The target is EspC, an excreted virulence factor associated with type VII (ESX) secretion, from Propionibacteriales. The site is a largely helical surface rich in aspartate and glutamate, with hydrophobic patches between the charges and glycine-rich loops alongside.

Target sequence: MSKRVSPEEIRASATELEKVADRLDDEFDAFLNRVYDIGPAAGEAEMVGQVVGSGLDEAEVVVIEAVESVVDGLHWFVEALRIMADTYEAAEDQNVQHVEEAWPGD

Starting binder, a nanobody: EVQLVESGGGLVQAGGSLGLSCSASGLTVSDLTMGWYRQAPGKQREFVARINKSGYKRYADTVKGRFTISRDNAKNTVYLQMNSLKPEDTAVYYCSSRHGAQPIYWGQGTLVTVSS

In silico complex, binder last:
């Protein structure tokens, strides 16, 4: 039936999306560390965190913020899918109980 | 002015536990992706744990199940609870922010030494 939704299928989709989101998150983090070298180098002792601002232009900031938003949005959607699966599982449990109560032995 | 200050490092025996803190000023930890990284002598800095603004947590495979990242928004502080420590966890641990209206920031690091 086109309207049936399996909680297990939703959770599987959430897991696959999580893999994609985690990979993008890792690749983005690796990119920032390689290209911008943000933070202290090995062996530096600083009381205050370093600011990279002198090396970033407005276009770079926009792209960085856009990618951060995409990664954050994907992780939020993974959590939303898992909540949806829990909701459908609860609804399926109620539907099974109602059918059993309305149909003796069936 | 933005500052990230790590604390809680020290010497601990293998199998032990240690809690790290990252106090932030000049930024709000709940608005950002906050992370922990570490660097052992002679090695490249590596990712340890990350928490995004929605509370989604990620861990490196080498620490998953042993380390827990968390934050206390009221104290503007991020934590790393490290359990079941191993000698290979020996490193300087750094706190960082990755996202915000401004460039990414780092703390100065806190040394964790795990002896066998």
């Amino acid at each position: 039936m086109s309207k049936r939704v399996s909680p297990e299928e939703i959770r599987a989709s959430a897991t696959e999306l999580e893999k994609v989101a985690d990979r993008l998150d890792d690749e983005f983090d690796a990119f920032l560390n390689r290209v911008y070298d943000i933070g202290p180098a090995a062996g530096e002792a600083e009381m205050v965190g370093q600011v990279v601002g002198s090396g970033l232009d407005e276009a770079e900031v926009v792209v960085i913020e856009a990618v951060e938003s995409v990664v954050d949005g994907l992780h939020w959607f993974v959590e939303a899918l898992r909540i949806m699966a829990d909701t459908y599982e609860a609804a399926e449990d109620q539907n099974v109980q109602h059918v059993e109560e309305a149909w003796p032995g069936d | 002015e933005v500052q990230l200050v790590e604390s809680g490092g020290g010497l601990v025996q293998a199998g032990g536990s240690l809690g790290l803190s990252c106090s932030a000023s000049g930024l709000t930890v709940s608005d950002l992706t906050m992370g922990w990284y570490r660097q052992a002598p002679g090695k490249q800095r590596e990712f340890v744990a990350r928490i995004n603004k929605s509370g989604y947590k990620r861990y490196a495979d080498t620490v998953k199940g042993r380390f827990t990242i968390s934050r206390d928004n009221a104290k503007n502080t991020v934590y790393l609870q490290m359990n079941s420590l191993k000698p290979e966890d020996t490193a300087v641990y750094y706190c960082s922010s990755r996202h915000g209206a401004q460039p990414i920031y780092w703390g100065q690091g806190t040394l964790v030494t795990v002896s066998s």

Residues are numbered sequentially along each chain, not by an antibody scheme. All structures and effects on binding were computed predictions, and none was measured. Each variant was compared with the best design so far, called the template.

## Variant 1

Binder Asn52 to Met, in CDR2, was combined with His99 to Tyr, in CDR3. The asparagine had only grazed target Asp72 and His75, while the histidine lay against target Glu65 and Glu68.

The variant ranked better and became the template. In a shifted pose, Met52 rested on target Val71, Asp72 and His75, Tyr99 additionally reached target Ile64, and binder Ser54 hydrogen-bonded to target Asp72. The larger side chains probably covered more hydrophobic surface, though their contributions could not be separated.

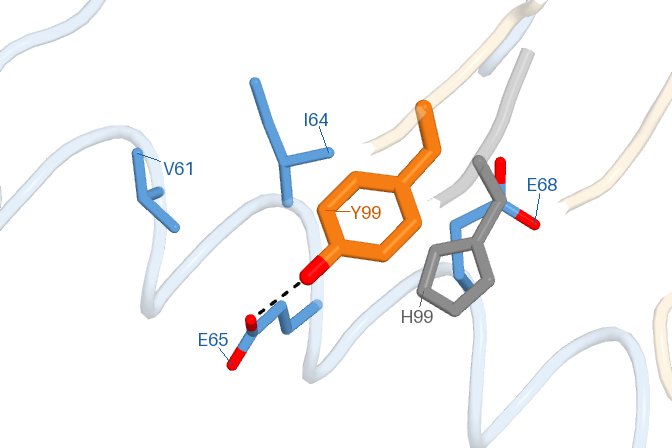
Binder His99 (gray) to Tyr (orange), with target Val61, Ile64, Glu65 and Glu68 in blue. Only one of the repeated predictions is pictured each time, with dashes for its possible hydrogen bonds; the text goes by what most predictions agree on, which may be fewer bonds.

## Variant 2

The mutations were Thr33 to Asn in CDR1 and Ala101 to Asn in CDR3. The threonine had hydrogen-bonded to target Glu68, and the alanine had no consistent partner.

Predicted binding was weaker, and the template was retained. Asn33 kept the bond and Asn101 remained unengaged, but binder Met52 left target Val71 and binder Arg98 left target Phe28. Contacts at the mutated positions did not explain the decline.

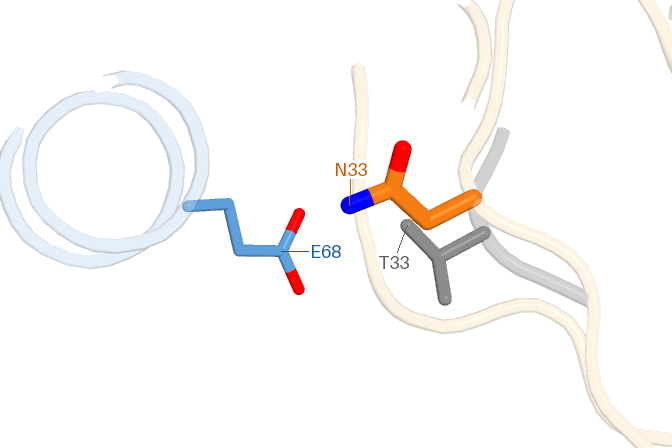
Binder Thr33 to Asn, beside target Glu68.

## Variant 3

Tyr56 to Pro, in CDR2, accompanied Ala101 to Asn. The tyrosine had hydrogen-bonded to target Glu18 and touched target His75, while the alanine made no lasting contact.

The calculation favored this pair, and both were carried forward. Pro56 sat against target His75 and Trp76, and Asn101 now met target Glu65. Proline's compact ring may have suited the aromatic patch while stiffening the binder's loop.

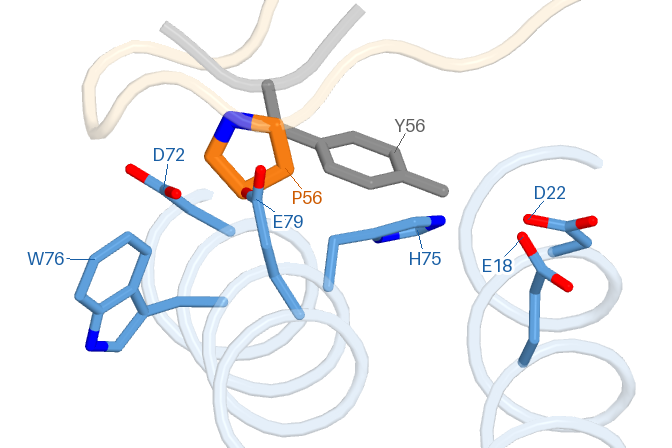
Binder Tyr56 to Pro, near target Glu18, His75 and Trp76.

## Variant 4

Arg58 to Ile, in CDR2, came with Gly100 to Asn, in CDR3. The arginine had formed salt bridges with target Asp22, Asp25 and Asp26, whereas the glycine just brushed target Ile64, Glu65 and Glu68.

This variant ranked far worse and was dropped. It could not be placed reliably on the target. Isoleucine cannot balance an aspartate cluster, making lost charge a likely cause, although replacing a flexible glycine may also have mattered.

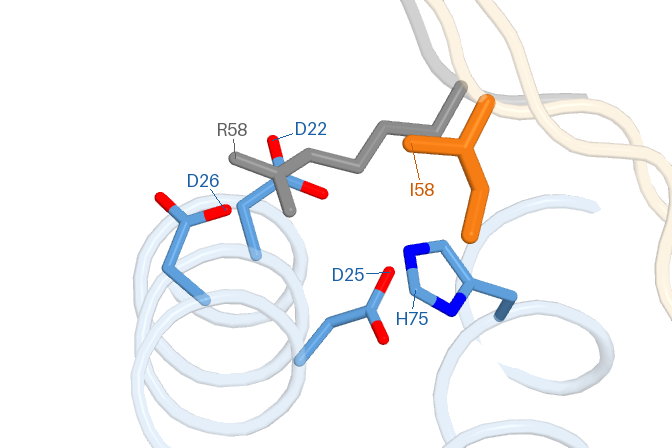
Binder Arg58 to Ile, with target Asp22, Asp25 and Asp26.

## Variant 5

Next came Ser54 to Asp in CDR2 and Tyr105 to Phe in CDR3. The serine had hydrogen-bonded to target Asp72 through both backbone and side chain, and the tyrosine had leaned on target Gln50.

The result was expected to be a weaker binder and was set aside. Phe105 preserved its contact, while Asp54 touched target Trp76 and brought a negative charge close to target Asp72. Repulsion between the carboxylates was the likeliest explanation.

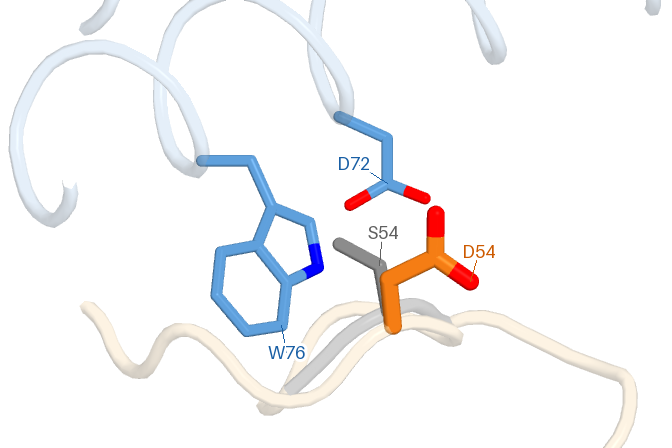
Binder Ser54 to Asp, beside target Asp72 and Trp76.

## Variant 6

Arg98 to Ile and Asn101 to Gln both altered CDR3. The arginine had paired with target Asp25, Asp29 and Glu68 while lying across Phe28 and Leu32. The asparagine had touched target Glu65.

Predicted binding was far weaker, so neither mutation was kept. No dependable pose emerged. Arginine offers a nonpolar stem and a charged tip, and isoleucine probably could not serve this mixed surface, though Gln101 was not tested alone.

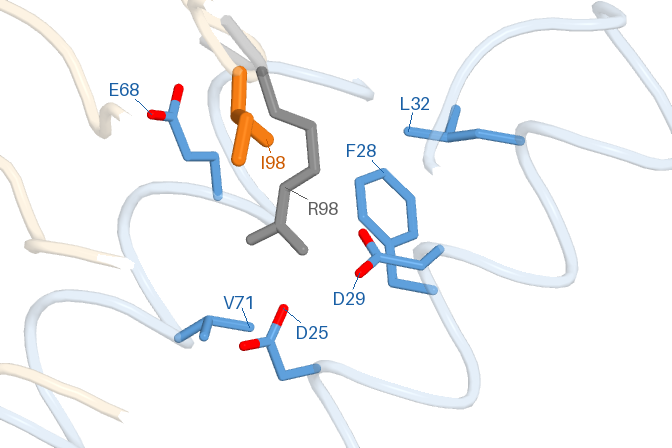
Binder Arg98 to Ile, among target Asp25, Phe28, Asp29, Leu32 and Glu68.

## Variant 7

Binder Arg58 to Gln was paired with Tyr105 to Phe. The arginine had engaged target Asp22, Asp25 and Asp26, and the tyrosine had contacted target Gln50.

The calculation strongly disfavored the variant, leaving the template unchanged. Its position on the target was uncertain. Because Phe105 had allowed a defined pose in variant 5, suspicion fell on Gln58, which can donate hydrogen bonds but cannot form salt bridges.

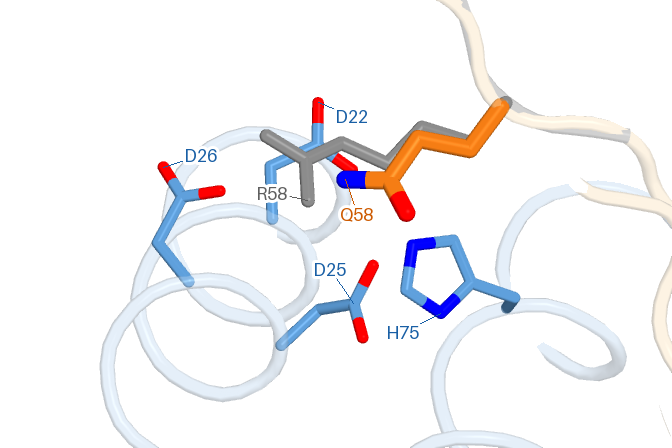
Binder Arg58 to Gln, laid onto the template's pose, with target Asp22, Asp25 and Asp26.

## Variant 8

Thr33 to Asn was tried with Pro103 to Phe, in CDR3. The threonine had hydrogen-bonded to target Glu68, and the proline had rested on target Val51.

This combination ranked better and became the template. The pose shifted, with Asn33 bonding to both the backbone and side chain of target Glu68, and Phe103 lying over target Gly53 and Gly55. Glycines leave backbone exposed, plausibly offering the ring a flat surface. Given variant 2, any benefit from Asn33 apparently depended on context.

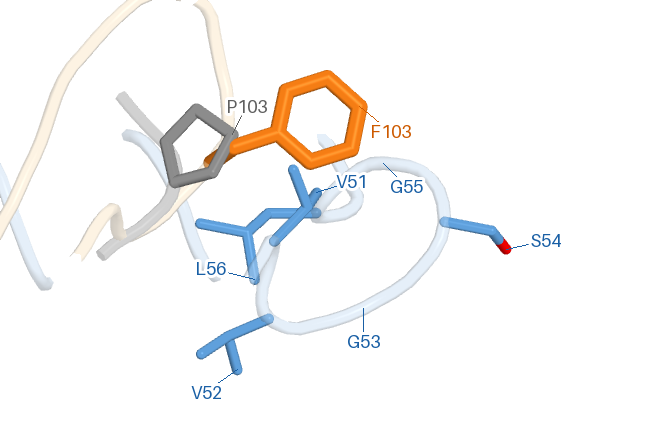
Binder Pro103 to Phe, along the target stretch from Val51 to Leu56.

## Variant 9

Binder Pro56 to Tyr and Tyr99 to His restored starting residues. The proline had contacted target His75 and Trp76. Tyr99 had lain along target Val61, Ile64 and Glu65, hydrogen-bonding to the last.

The variant ranked far worse and was discarded. In an altered pose, Tyr56 regained target Glu18 but did not reach Trp76, and His99 had no stable partner. Losing nonpolar contact in both loops probably loosened the fit.

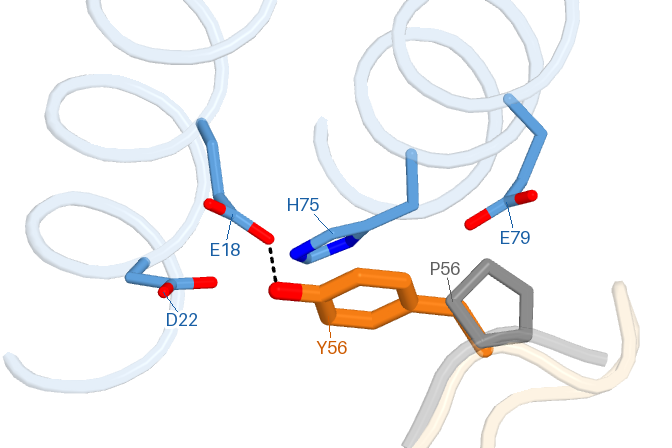
Binder Pro56 to Tyr, with the template laid onto the new pose, near target Glu18 and His75.

## Variant 10

Tyr99 to Leu and Gln102 to Trp were made in CDR3. The tyrosine had covered target Val61, Ile64 and Glu65, while the glutamine only skimmed target Leu56.

Predicted binding was about the same, and the template stayed. Leu99 retained target Ile64 and Glu65, and Trp102 hardly engaged target Leu56 despite its size. This suggested that hydrophobic contact at position 99 could suffice without tyrosine's hydrogen bond.

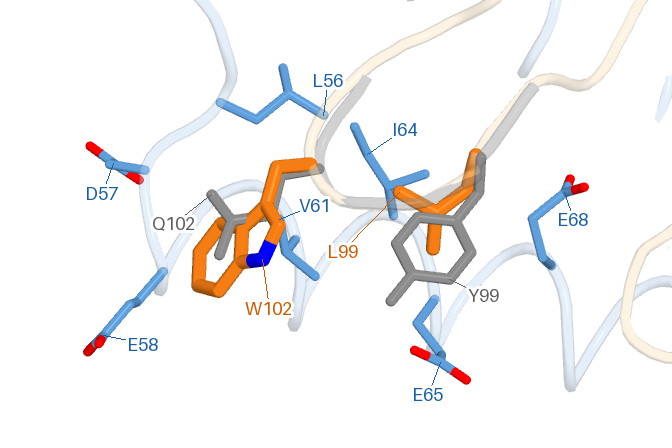
Binder Tyr99 to Leu and Gln102 to Trp, with target Leu56, Val61, Ile64 and Glu65.

## Variant 11

Binder Tyr99 to Leu was next combined with Gln102 to Asn, again replacing the ring on target Val61, Ile64 and Glu65 and the glutamine at the edge of target Leu56.

The variant ranked roughly level with the template and did not replace it. Leu99 behaved as before, while Asn102 touched target Val61 and made a main-chain hydrogen bond with target Leu56. These additions may have been minor, or may have offset the tyrosine's lost contacts.

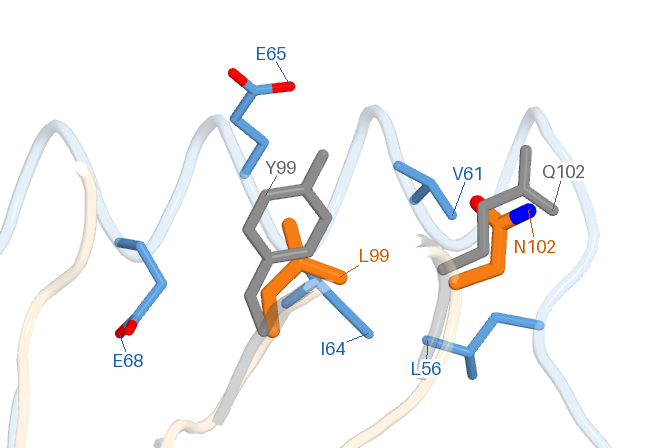
Binder Tyr99 to Leu and Gln102 to Asn, near target Leu56, Val61, Ile64 and Glu65.

## Variant 12

Met52 to Ser and Pro56 to Tyr both changed CDR2. The methionine had spanned target Val71, Asp72 and His75, and the proline had adjoined target His75 and Trp76.

This was expected to be a far weaker binder and was not kept. Ser52 hydrogen-bonded to target Asp72 and Tyr56 kept the proline's partners, but the pose moved and binder Asn33 lost its bonds to target Glu68. Serine was probably too small to replace methionine's nonpolar contact, though the tyrosine may have shared responsibility.

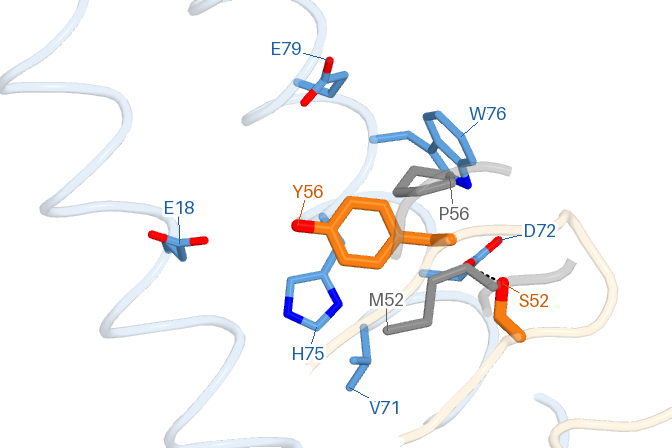
Binder Pro56 to Tyr and Met52 to Ser, with target Val71, Asp72, His75 and Trp76.

## Variant 13

Binder Met52 to Asn and Pro56 to Tyr returned CDR2 to its starting sequence, replacing the residues that had covered target Val71, Asp72, His75 and Trp76.

The pair was heavily disfavored by the calculation and dropped. Asn52 touched only target Asp72, while Tyr56 reached target Glu18, His75 and Glu79. Binder Ser54 lost its hydrogen bonds to target Asp72, suggesting that Met52 and Pro56 had together helped position it.

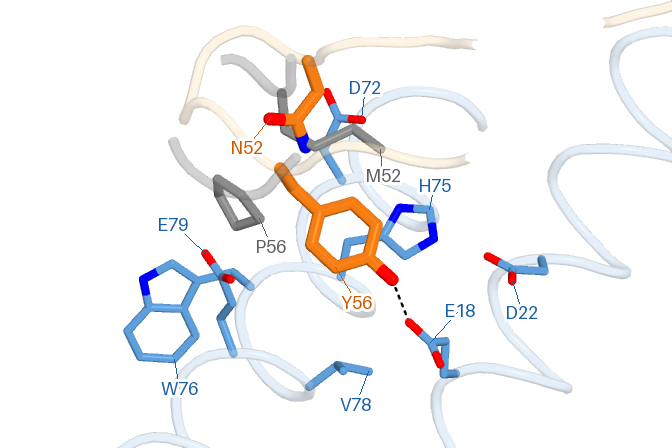
Binder Pro56 to Tyr and Met52 to Asn, near target Glu18, Asp72, His75 and Glu79.

## Variant 14

Binder Arg58 to Ser came with Arg98 to Leu. Between them, these arginines had formed salt bridges with target Asp22, Asp25, Asp26, Asp29 and Glu68.

Predicted binding was far weaker, and the template stood. The calculation found no trustworthy arrangement of the complex. Together with variants 4, 6 and 7, this pointed to the arginines as electrostatic anchors, although neither was ever mutated alone.

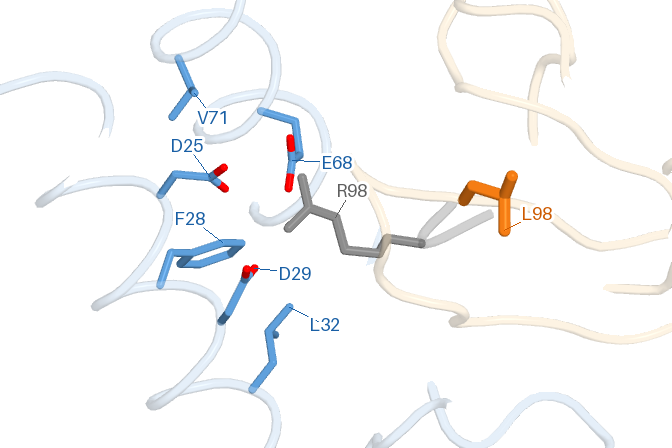
Binder Arg98 to Leu, among target Asp25, Phe28, Asp29, Leu32 and Glu68.

## Variant 15

Binder Met52 to Arg accompanied Pro56 to Tyr. The methionine had rested on target Val71, Asp72 and His75, and the proline on target His75 and Trp76.

The variant ranked worse and was not adopted. In a shifted pose, Arg52 kept target Val71 and formed salt bridges with target Asp25, Glu68 and Asp72, while Tyr56 bonded to target Glu18 and Asp22. Binder Asn33 and Ser54 lost some hydrogen bonding. Arginine's length and charge may explain why the decline was smaller than with serine or asparagine, each also paired with Tyr56.

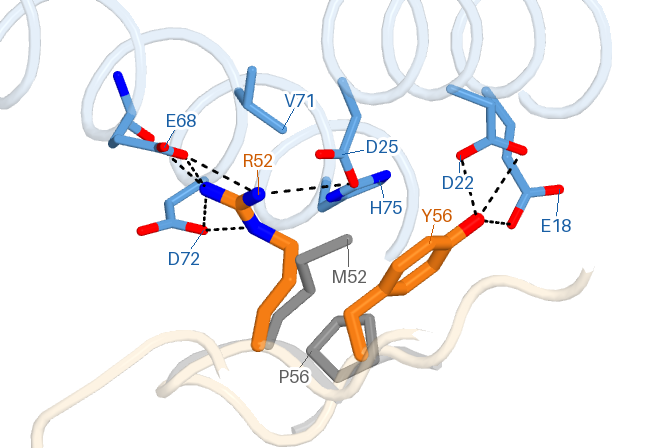
Binder Met52 to Arg and Pro56 to Tyr, with the template laid onto the new pose, near target Glu18, Asp25, Glu68 and Asp72.

## Variant 16

Binder Asn33 to Asp was combined with Phe103 to Ser. The asparagine had hydrogen-bonded to target Glu68, and the phenylalanine had covered target Gly53 and Gly55.

The calculation disfavored the pair, and the template remained. The pose changed, with Asp33 close to the like charges of target Glu68 and Asp72, and Ser103 scarcely reaching target Gln50 and Val51. Both repulsion and loss of the ring probably contributed.

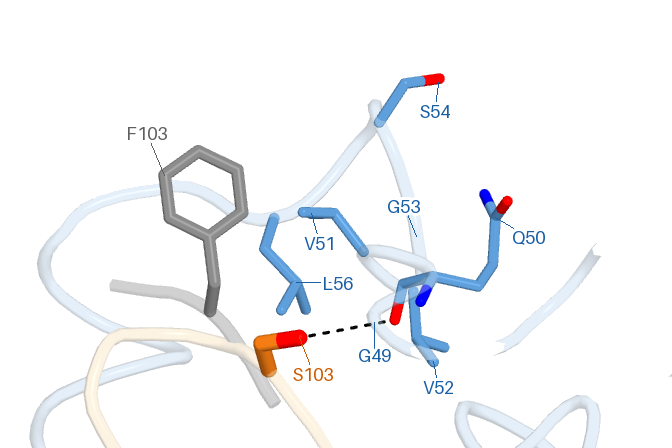
Binder Phe103 to Ser, near target Gln50, Val51 and Gly53.

## What this target wants

The best design was variant 8, which ranked far better than the start and had a confidently predicted interface. It carried Thr33 to Asn, Asn52 to Met, Tyr56 to Pro, His99 to Tyr, Ala101 to Asn and Pro103 to Phe.

Final sequence: EVQLVESGGGLVQAGGSLGLSCSASGLTVSDLNMGWYRQAPGKQREFVARIMKSGPKRYADTVKGRFTISRDNAKNTVYLQMNSLKPEDTAVYYCSSRYGNQFIYWGQGTLVTVSS

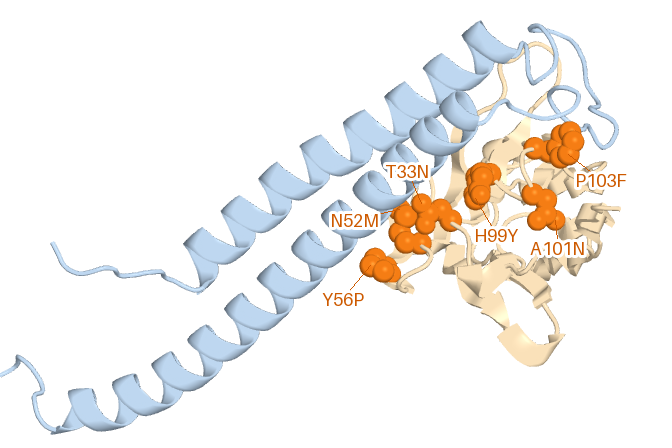
The final complex, with the target pale blue, the binder pale orange and side chains that differ from the start as orange spheres.

Above all, the predictions favored arginines at binder positions 58 and 98, facing the target's acidic patch of Asp22, Asp25, Asp26, Asp29 and Glu68. Around them they favored nonpolar coverage: Met52 on target Val71 and His75, Pro56 on target His75 and Trp76, tyrosine or leucine at position 99 on target Ile64, and Phe103 over the target's loop glycines. Neutral hydrogen bonders, Asn33 and Ser54, suited target Glu68 and Asp72, while binder position 102 tolerated varied side chains. Since mutations came in pairs, these individual preferences remain inferences.

The calculation disfavored variants that removed either arginine, put aspartate beside the target's carboxylates, or combined Tyr56 with a small polar residue at position 52 or histidine at 99. Extra salt bridges did not ensure stronger predicted binding when the surrounding fit was disturbed.